Design review: a nanobody against the DUF35 domain-containing protein of Ramlibacter henchirensis

The binder covered a patch of the target formed by neighboring strands and the loop near its C-terminal end, a surface mostly nonpolar in the middle with charged and polar groups toward its edges. The target was the DUF35 domain-containing protein from Ramlibacter henchirensis, and the binder was a nanobody. Everything reported here, structures and outcomes alike, was computed; nothing was measured in the laboratory. Residues are numbered sequentially along each chain, not by an antibody scheme.

Target sequence: MQQPTPPKASVARVDAGAPQRPAYACSHCQACGFNNFPPADVCPKCWSEKAELQDLSSQGVLYSYTTIGSADALQYVGYVDLPENVRVFGLLNTKQAPVCGVPVTLSAVRAPGSGPCFVFDLTARQGA

Starting binder sequence: EVQLVESGGGLVQAGGSLRLSCVASGISFNSFFMAWYRQPPGNERDWVATINLDQTYYADSVKGRFTVSRDNAKNTLYLQMNSLEPEDTATYYCWDFLNDIWGQGTLVTVSS

In the starting model, the binder's Phe33 in CDR1 sat against target residues Val61, Asp81, Leu82 and Pro83. Phe97 in CDR3 covered Gln59, Gly60, Val61 and Pro103, with Trp95 beside it on Gln59 and Pro103, Leu98 on Pro83, and Asp100 hydrogen-bonded to Gln59. From CDR2, Thr50 touched Val61 and its side chain hydrogen-bonded to the backbone of Gly101, while Tyr57 rested on Val61, Cys100 and Gly101. The framework contributed too: Trp47 lay along Val99 to Pro103, and Glu44 and Asp46 formed salt bridges with the target's Arg125. This design was the first parent; a variant replaced it only when it was predicted to bind better.

Trial 1 combined three CDR3 mutations: Phe97 to Leu, Leu98 to Asn and Asp100 to Tyr. The triple variant, set against the parent, was predicted to be a much weaker binder of the target, so the parent stayed. Leu97 kept contact with Gln59, Gly60 and Pro103 but lost Val61. Asn98 still reached Pro83, and Tyr100 exchanged the hydrogen bond to Gln59 for contact with Gln59 and Pro6. One possible reason is that leucine offers less surface than phenylalanine, though the three changes cannot be separated here.

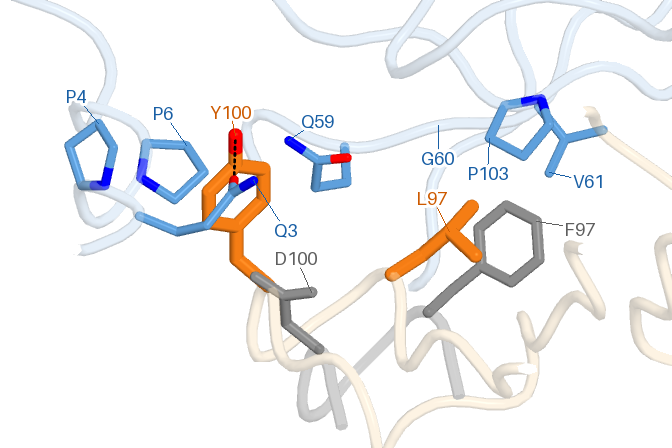
Close-up of Phe97 to Leu and Asp100 to Tyr, with the old side chains in gray, the new ones in orange and target residues, including Gln59, Val61 and Pro103, in blue. Each close-up shows one of several predicted models, with close polar atoms joined by dashes; some don't hold up in repeat predictions, and the text doesn't count them.

Trial 2 changed one CDR3 residue, Trp95 to His. What followed for binding was a predicted enhancement, and the variant became the parent. The contacts do not readily explain it: Trp95 had lain on Gln59 and Pro103, whereas His95 only grazed Gln59. Elsewhere, Phe97 added contact with Pro83, and the backbones of Glu44 and Arg45 gained hydrogen bonds to Arg125, while Tyr57 let go of Val61. The smaller histidine may have left its neighbors freer to settle, but that is only an inference.

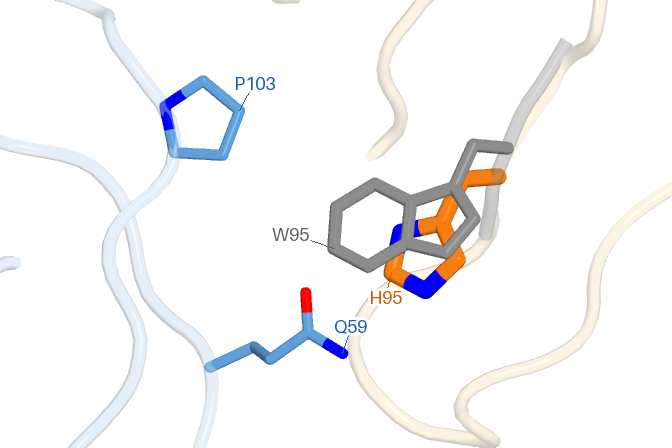
Close-up of Trp95 to His beside target residues Gln59 and Pro103.

Trial 3 joined Phe33 to Leu in CDR1, Ala59 to Ser at the end of CDR2, and Leu98 to Ser in CDR3. In comparison to the parent, the binder carrying all three showed a predicted gain in affinity, and it became the new parent. Leu33 kept Val61, Leu82 and Pro83 but gave up Asp81. Position 59 went from a marginal touch on Gln126 to no lasting contact, and Ser98 kept only a slight one with Pro83. At the edge, Glu44 formed a salt bridge with Arg125 in place of its earlier contacts there, and Tyr37 moved from Ala124 to Gln126. Leucine suits a nonpolar pocket, but the gain belongs to the set and cannot be credited to any one member.

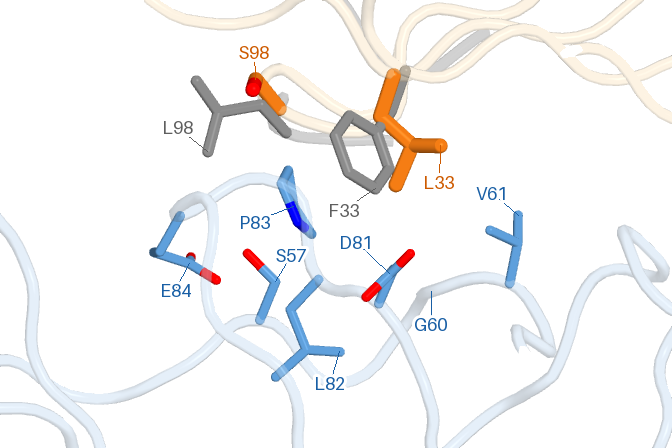
Close-up of Phe33 to Leu and Leu98 to Ser near target residues Val61, Asp81, Leu82 and Pro83.

Trial 4 put Phe back at position 33 in place of Leu and added Tyr57 to Leu in CDR2 and Asp100 to Ser in CDR3. With these three mutations, the complex was expected to be far less stable, and the parent was kept. In the parent, Leu33 met Val61, Leu82 and Pro83, Tyr57 met Cys100 and Gly101, and Asp100 hydrogen-bonded to Gln59. The variant's binding arrangement could not be modelled reliably, so its new contacts are unknown. Losing the aromatic ring of Tyr57 may have contributed, but no single mutation can be blamed.

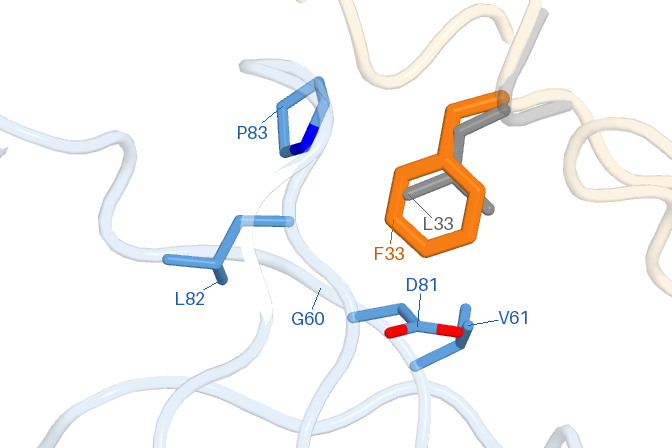
Close-up of Leu33 to Phe, with the variant laid onto the earlier design's pose, near target residues Val61, Leu82 and Pro83.

Trial 5 tested Leu33 to Met alone. The variant's predicted affinity was maintained, about level with the parent, which was not replaced. Met33 held Val61, Leu82 and Pro83 and added Gly60 and Asp81. Against that, the salt bridge between Glu44 and Arg125 disappeared, as did the contact of Thr50 with Gly101. Both side chains are nonpolar and flexible, which probably explains why either was accepted.

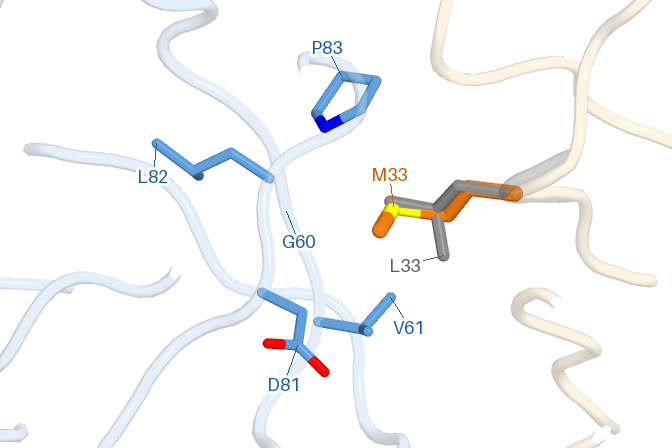
Close-up of Leu33 to Met among target residues Gly60, Val61, Asp81, Leu82 and Pro83.

Trial 6 altered CDR2 and CDR3 together: Thr50 to Lys, Asn52 to Gln and Phe97 to Asp. The variant, set against the parent, was predicted to be a much weaker binder, and it was dropped. At stake were Thr50's contacts with Val61 and Gly101, Asn52's hydrogen bond to Asp81, and Phe97's broad cover over Gln59, Gly60, Val61, Pro83 and Pro103. The model gave no dependable placement for the replacements. A charged aspartate is a poor chemical match for the nonpolar surface under Phe97, though the other two changes may have hurt as well.

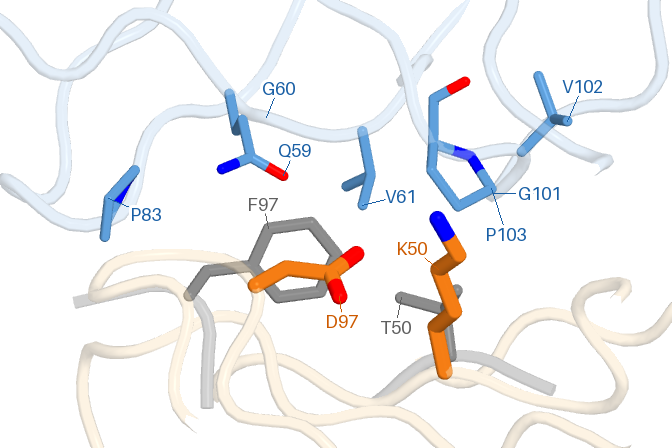
Close-up of Thr50 to Lys and Phe97 to Asp, with the variant laid onto the earlier design's pose, near target residues Val61, Gly101 and Pro103.

Trial 7 changed Leu53 to Ser in CDR2, along with Phe97 to Asn and Asp100 to Ile in CDR3. What followed for binding was a large predicted impairment, so the parent remained. Leu53 had made only a fringe contact with Asn85, whereas Phe97 had covered five target residues and Asp100 had bonded to Gln59. No trustworthy interface emerged for the variant. Asparagine is smaller and more polar than phenylalanine, a plausible liability at position 97, but the trial does not isolate it.

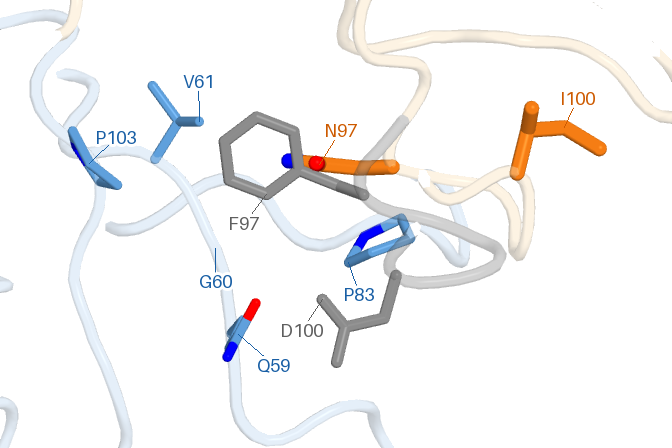
Close-up of Phe97 to Asn and Asp100 to Ile near target residues Gln59, Val61, Pro83 and Pro103.

Trial 8 made a single mutation, Phe97 to Ser. In comparison to the parent, the binder showed a large predicted loss of affinity, and the parent was retained. Ser97 touched only Pro103, and the whole binder shifted on the target. Leu33 lost Leu82 and Pro83, while Asn52 and Tyr57 picked up Val61 and Tyr37 exchanged Gln126 for Ala124. The likely reason is size: serine is too small to fill the space the phenyl ring had occupied.

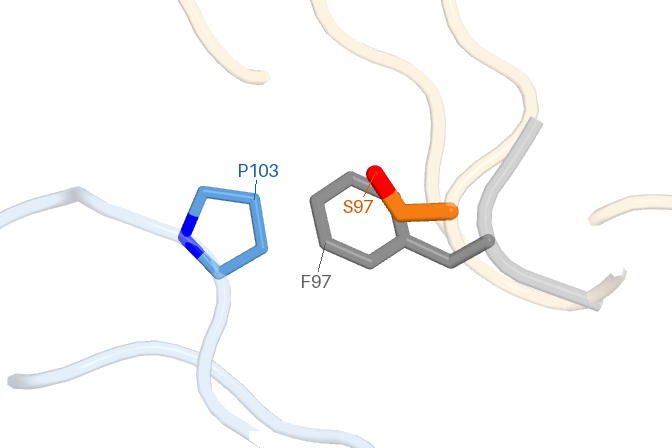
Close-up of Phe97 to Ser, with the old binder laid onto the new pose, near target residue Pro103.

Trial 9 placed three bulky side chains in CDR2: Thr50 to Arg, Tyr57 to Trp and Tyr58 to Trp. With them, the complex was predicted to be far less stable, and the parent carried on. Thr50 had contacted Val61 and Gly101 and hydrogen-bonded to the latter's backbone; Tyr57 had rested on Cys100 and Gly101; Tyr58 had only brushed Val99. The variant's pose was too uncertain to read. Added bulk, and charge at position 50, may have been hard to fit, but the trial does not say which change mattered.

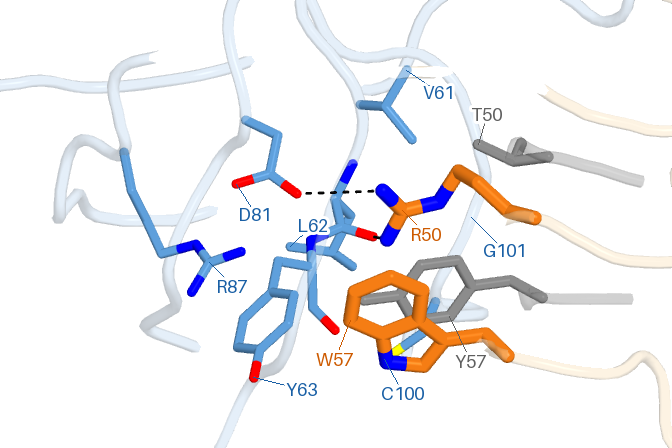
Close-up of Thr50 to Arg and Tyr57 to Trp near target residues Val61, Asp81, Cys100 and Gly101.

Trial 10 returned to position 97 with Phe to Leu alone. The variant's predicted affinity decreased plainly, and the parent was kept. Leu97 touched only Gly60, where Phe97 had also reached Gln59, Val61, Pro83 and Pro103. The side chain of Tyr37 gained a hydrogen bond to the backbone of Thr123, but the salt bridge between Glu44 and Arg125 was lost. Leucine is nonpolar, so the shortfall probably reflects its smaller size and lack of an aromatic ring.

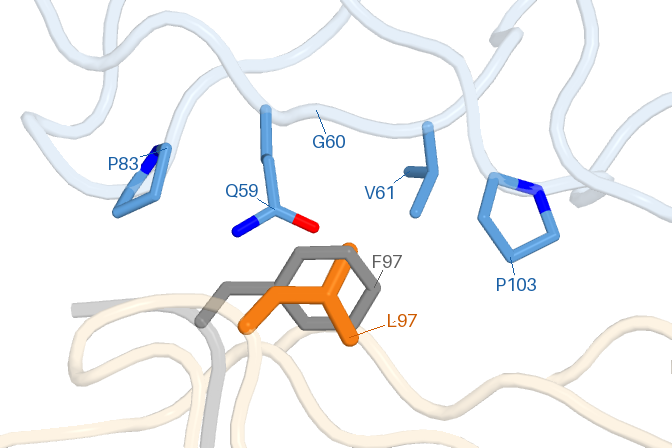
Close-up of Phe97 to Leu near target residues Gln59, Gly60, Val61, Pro83 and Pro103.

Trial 11 changed Asp100 to Asn in CDR3. The variant, set against the parent, was predicted to be an equivalent binder, so the parent was not replaced. Asp100's hydrogen bond to Gln59 gave way to a faint contact between Asn100 and the same residue. The negative charge and that bond therefore seem to have contributed little to the predicted affinity.

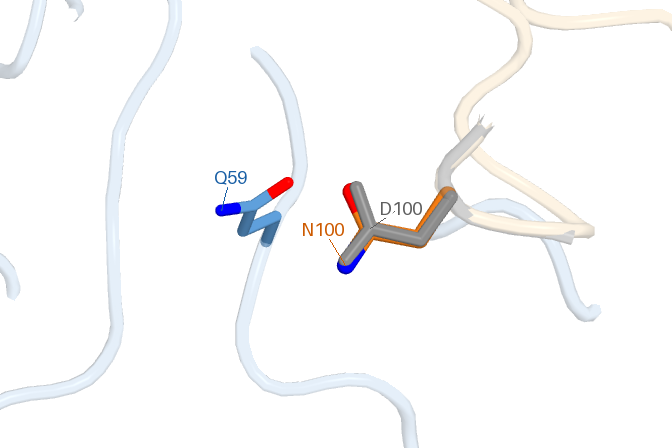
Close-up of Asp100 to Asn beside target residue Gln59.

Trial 12 tested Phe97 to Gln on its own. What followed was a large predicted impairment of binding, and the parent stayed. The cover that Phe97 gave to Gln59, Gly60, Val61, Pro83 and Pro103 had no visible successor, because the variant's interface could not be modelled with confidence. Glutamine has reasonable length but a polar end, which probably suits this largely nonpolar surface poorly.

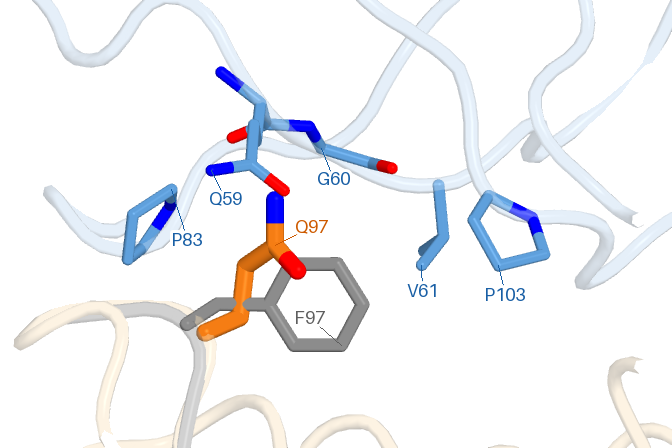
Close-up of Phe97 to Gln, with the variant laid onto the earlier design's pose, near target residues Gln59, Val61, Pro83 and Pro103.

Trial 13 combined Tyr57 to His in CDR2 with Phe97 to His and Asp100 to Asn in CDR3. In comparison to the parent, this binder showed a large predicted loss of affinity and was set aside. Tyr57's contacts with Cys100 and Gly101 and Phe97's wide coverage were both put at risk, and no reliable pose showed what replaced them. Asn100 had been neutral alone, so suspicion falls on the two histidines, which are smaller and more polar than the residues they replaced; the trial cannot divide the loss between them.

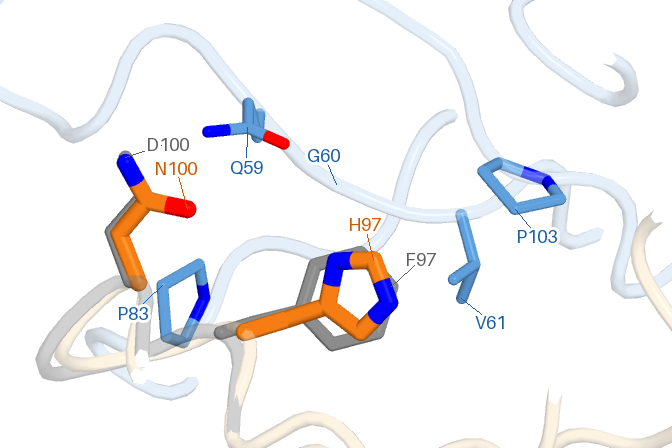
Close-up of Phe97 to His and Asp100 to Asn, with the variant laid onto the earlier design's pose, near target residues Gln59, Val61 and Pro103.

Trial 14 changed Asn52 to His in CDR2. With this mutation, the complex was expected to be about as stable as before, and the parent was kept. Asn52 had hydrogen-bonded to Asp81; His52 kept a hydrogen bond to that residue and lay against it as well. Both side chains are polar and can hydrogen-bond, which fits the even result.

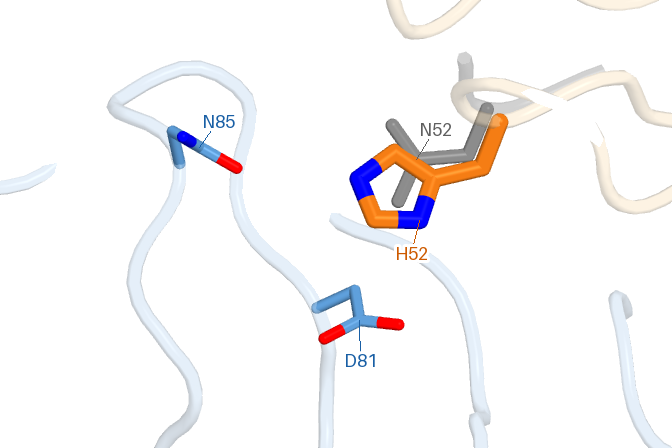
Close-up of Asn52 to His near target residues Asp81 and Asn85.

Trial 15 joined Tyr57 to Trp in CDR2 with Phe97 to His and Ser98 to Asn in CDR3. The variant's predicted affinity fell sharply, and the parent remained. Tyr57 had touched Cys100 and Gly101, Phe97 had spanned its five target residues, and Ser98 had made only slight contact with Pro83. The new interface could not be resolved. Histidine's greater polarity at position 97 is a reasonable suspect, but its share is not isolated.

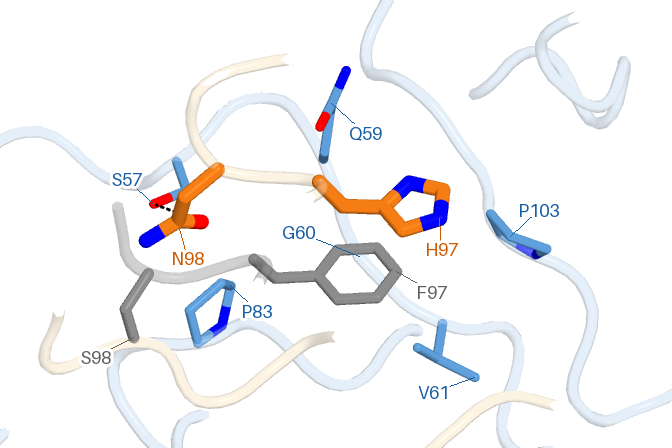
Close-up of Phe97 to His and Ser98 to Asn near target residues Gln59, Val61, Pro83 and Pro103.

Trial 16 brought together Asn30 to His in CDR1, Tyr58 to Phe in CDR2 and Asp100 to Trp in CDR3. The variant, set against the parent, was predicted to be an equivalent binder, and the parent was not replaced. Position 30 had no lasting target contact before or after, and position 58 brushed Val99 in both forms. Trp100 lay against Gln59 where Asp100 had hydrogen-bonded to it, while the salt bridge between Glu44 and Arg125 was lost. The new contact may have offset the lost ones, though small opposing effects could be hidden in the set.

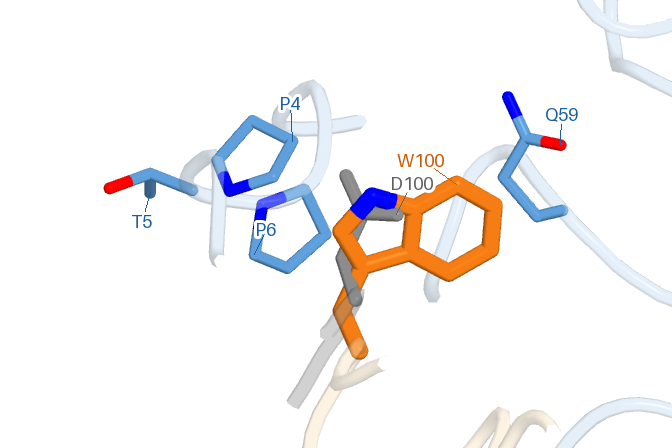
Close-up of Asp100 to Trp near target residues Pro4, Thr5, Pro6 and Gln59.

The best design overall was therefore the parent set in trial 3, which differed from the start by Phe33 to Leu, Ala59 to Ser, Trp95 to His and Leu98 to Ser.

Final binder sequence: EVQLVESGGGLVQAGGSLRLSCVASGISFNSFLMAWYRQPPGNERDWVATINLDQTYYSDSVKGRFTVSRDNAKNTLYLQMNSLEPEDTATYYCHDFSNDIWGQGTLVTVSS

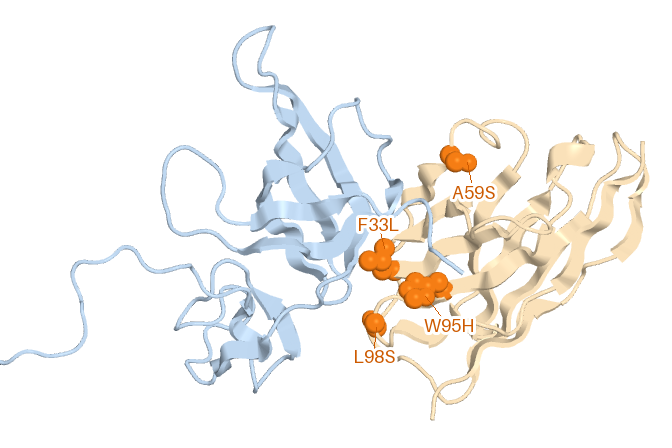
The whole final complex, with the target in pale blue, the binder in pale orange and the side chains that differ from the start as orange spheres.

The predictions favor a binder built around an aromatic anchor at position 97. Phe there covered Gln59, Gly60, Val61, Pro83 and Pro103; Leu alone was worse, Ser and Gln alone were much worse, and every set containing Asp, Asn or His at that position also fell sharply. Small or polar replacements are best avoided. Beside it, His95 was favored over Trp, for reasons the contacts leave open.

Position 33 calls for a nonpolar side chain against Val61, Leu82 and Pro83. Leu and Met were equivalent, while the comparison with Phe was always mixed with other mutations. Position 52 suits a polar residue able to hydrogen-bond to Asp81, either Asn or His. Position 100 is forgiving: Asn matched Asp, and Trp was tolerated within a set.

Other lessons are less certain. Keeping Thr50 and Tyr57 is the cautious choice, since every set that changed them did badly, but neither was tested alone. The benefits of Ser59 and Ser98 were likewise never separated. In the framework, Trp47 lined Val99 to Pro103, and Glu44 and Asp46 faced Arg125. None of these three was varied, and the Glu44 salt bridge vanished in two equivalent variants, so it looks helpful at most, not decisive.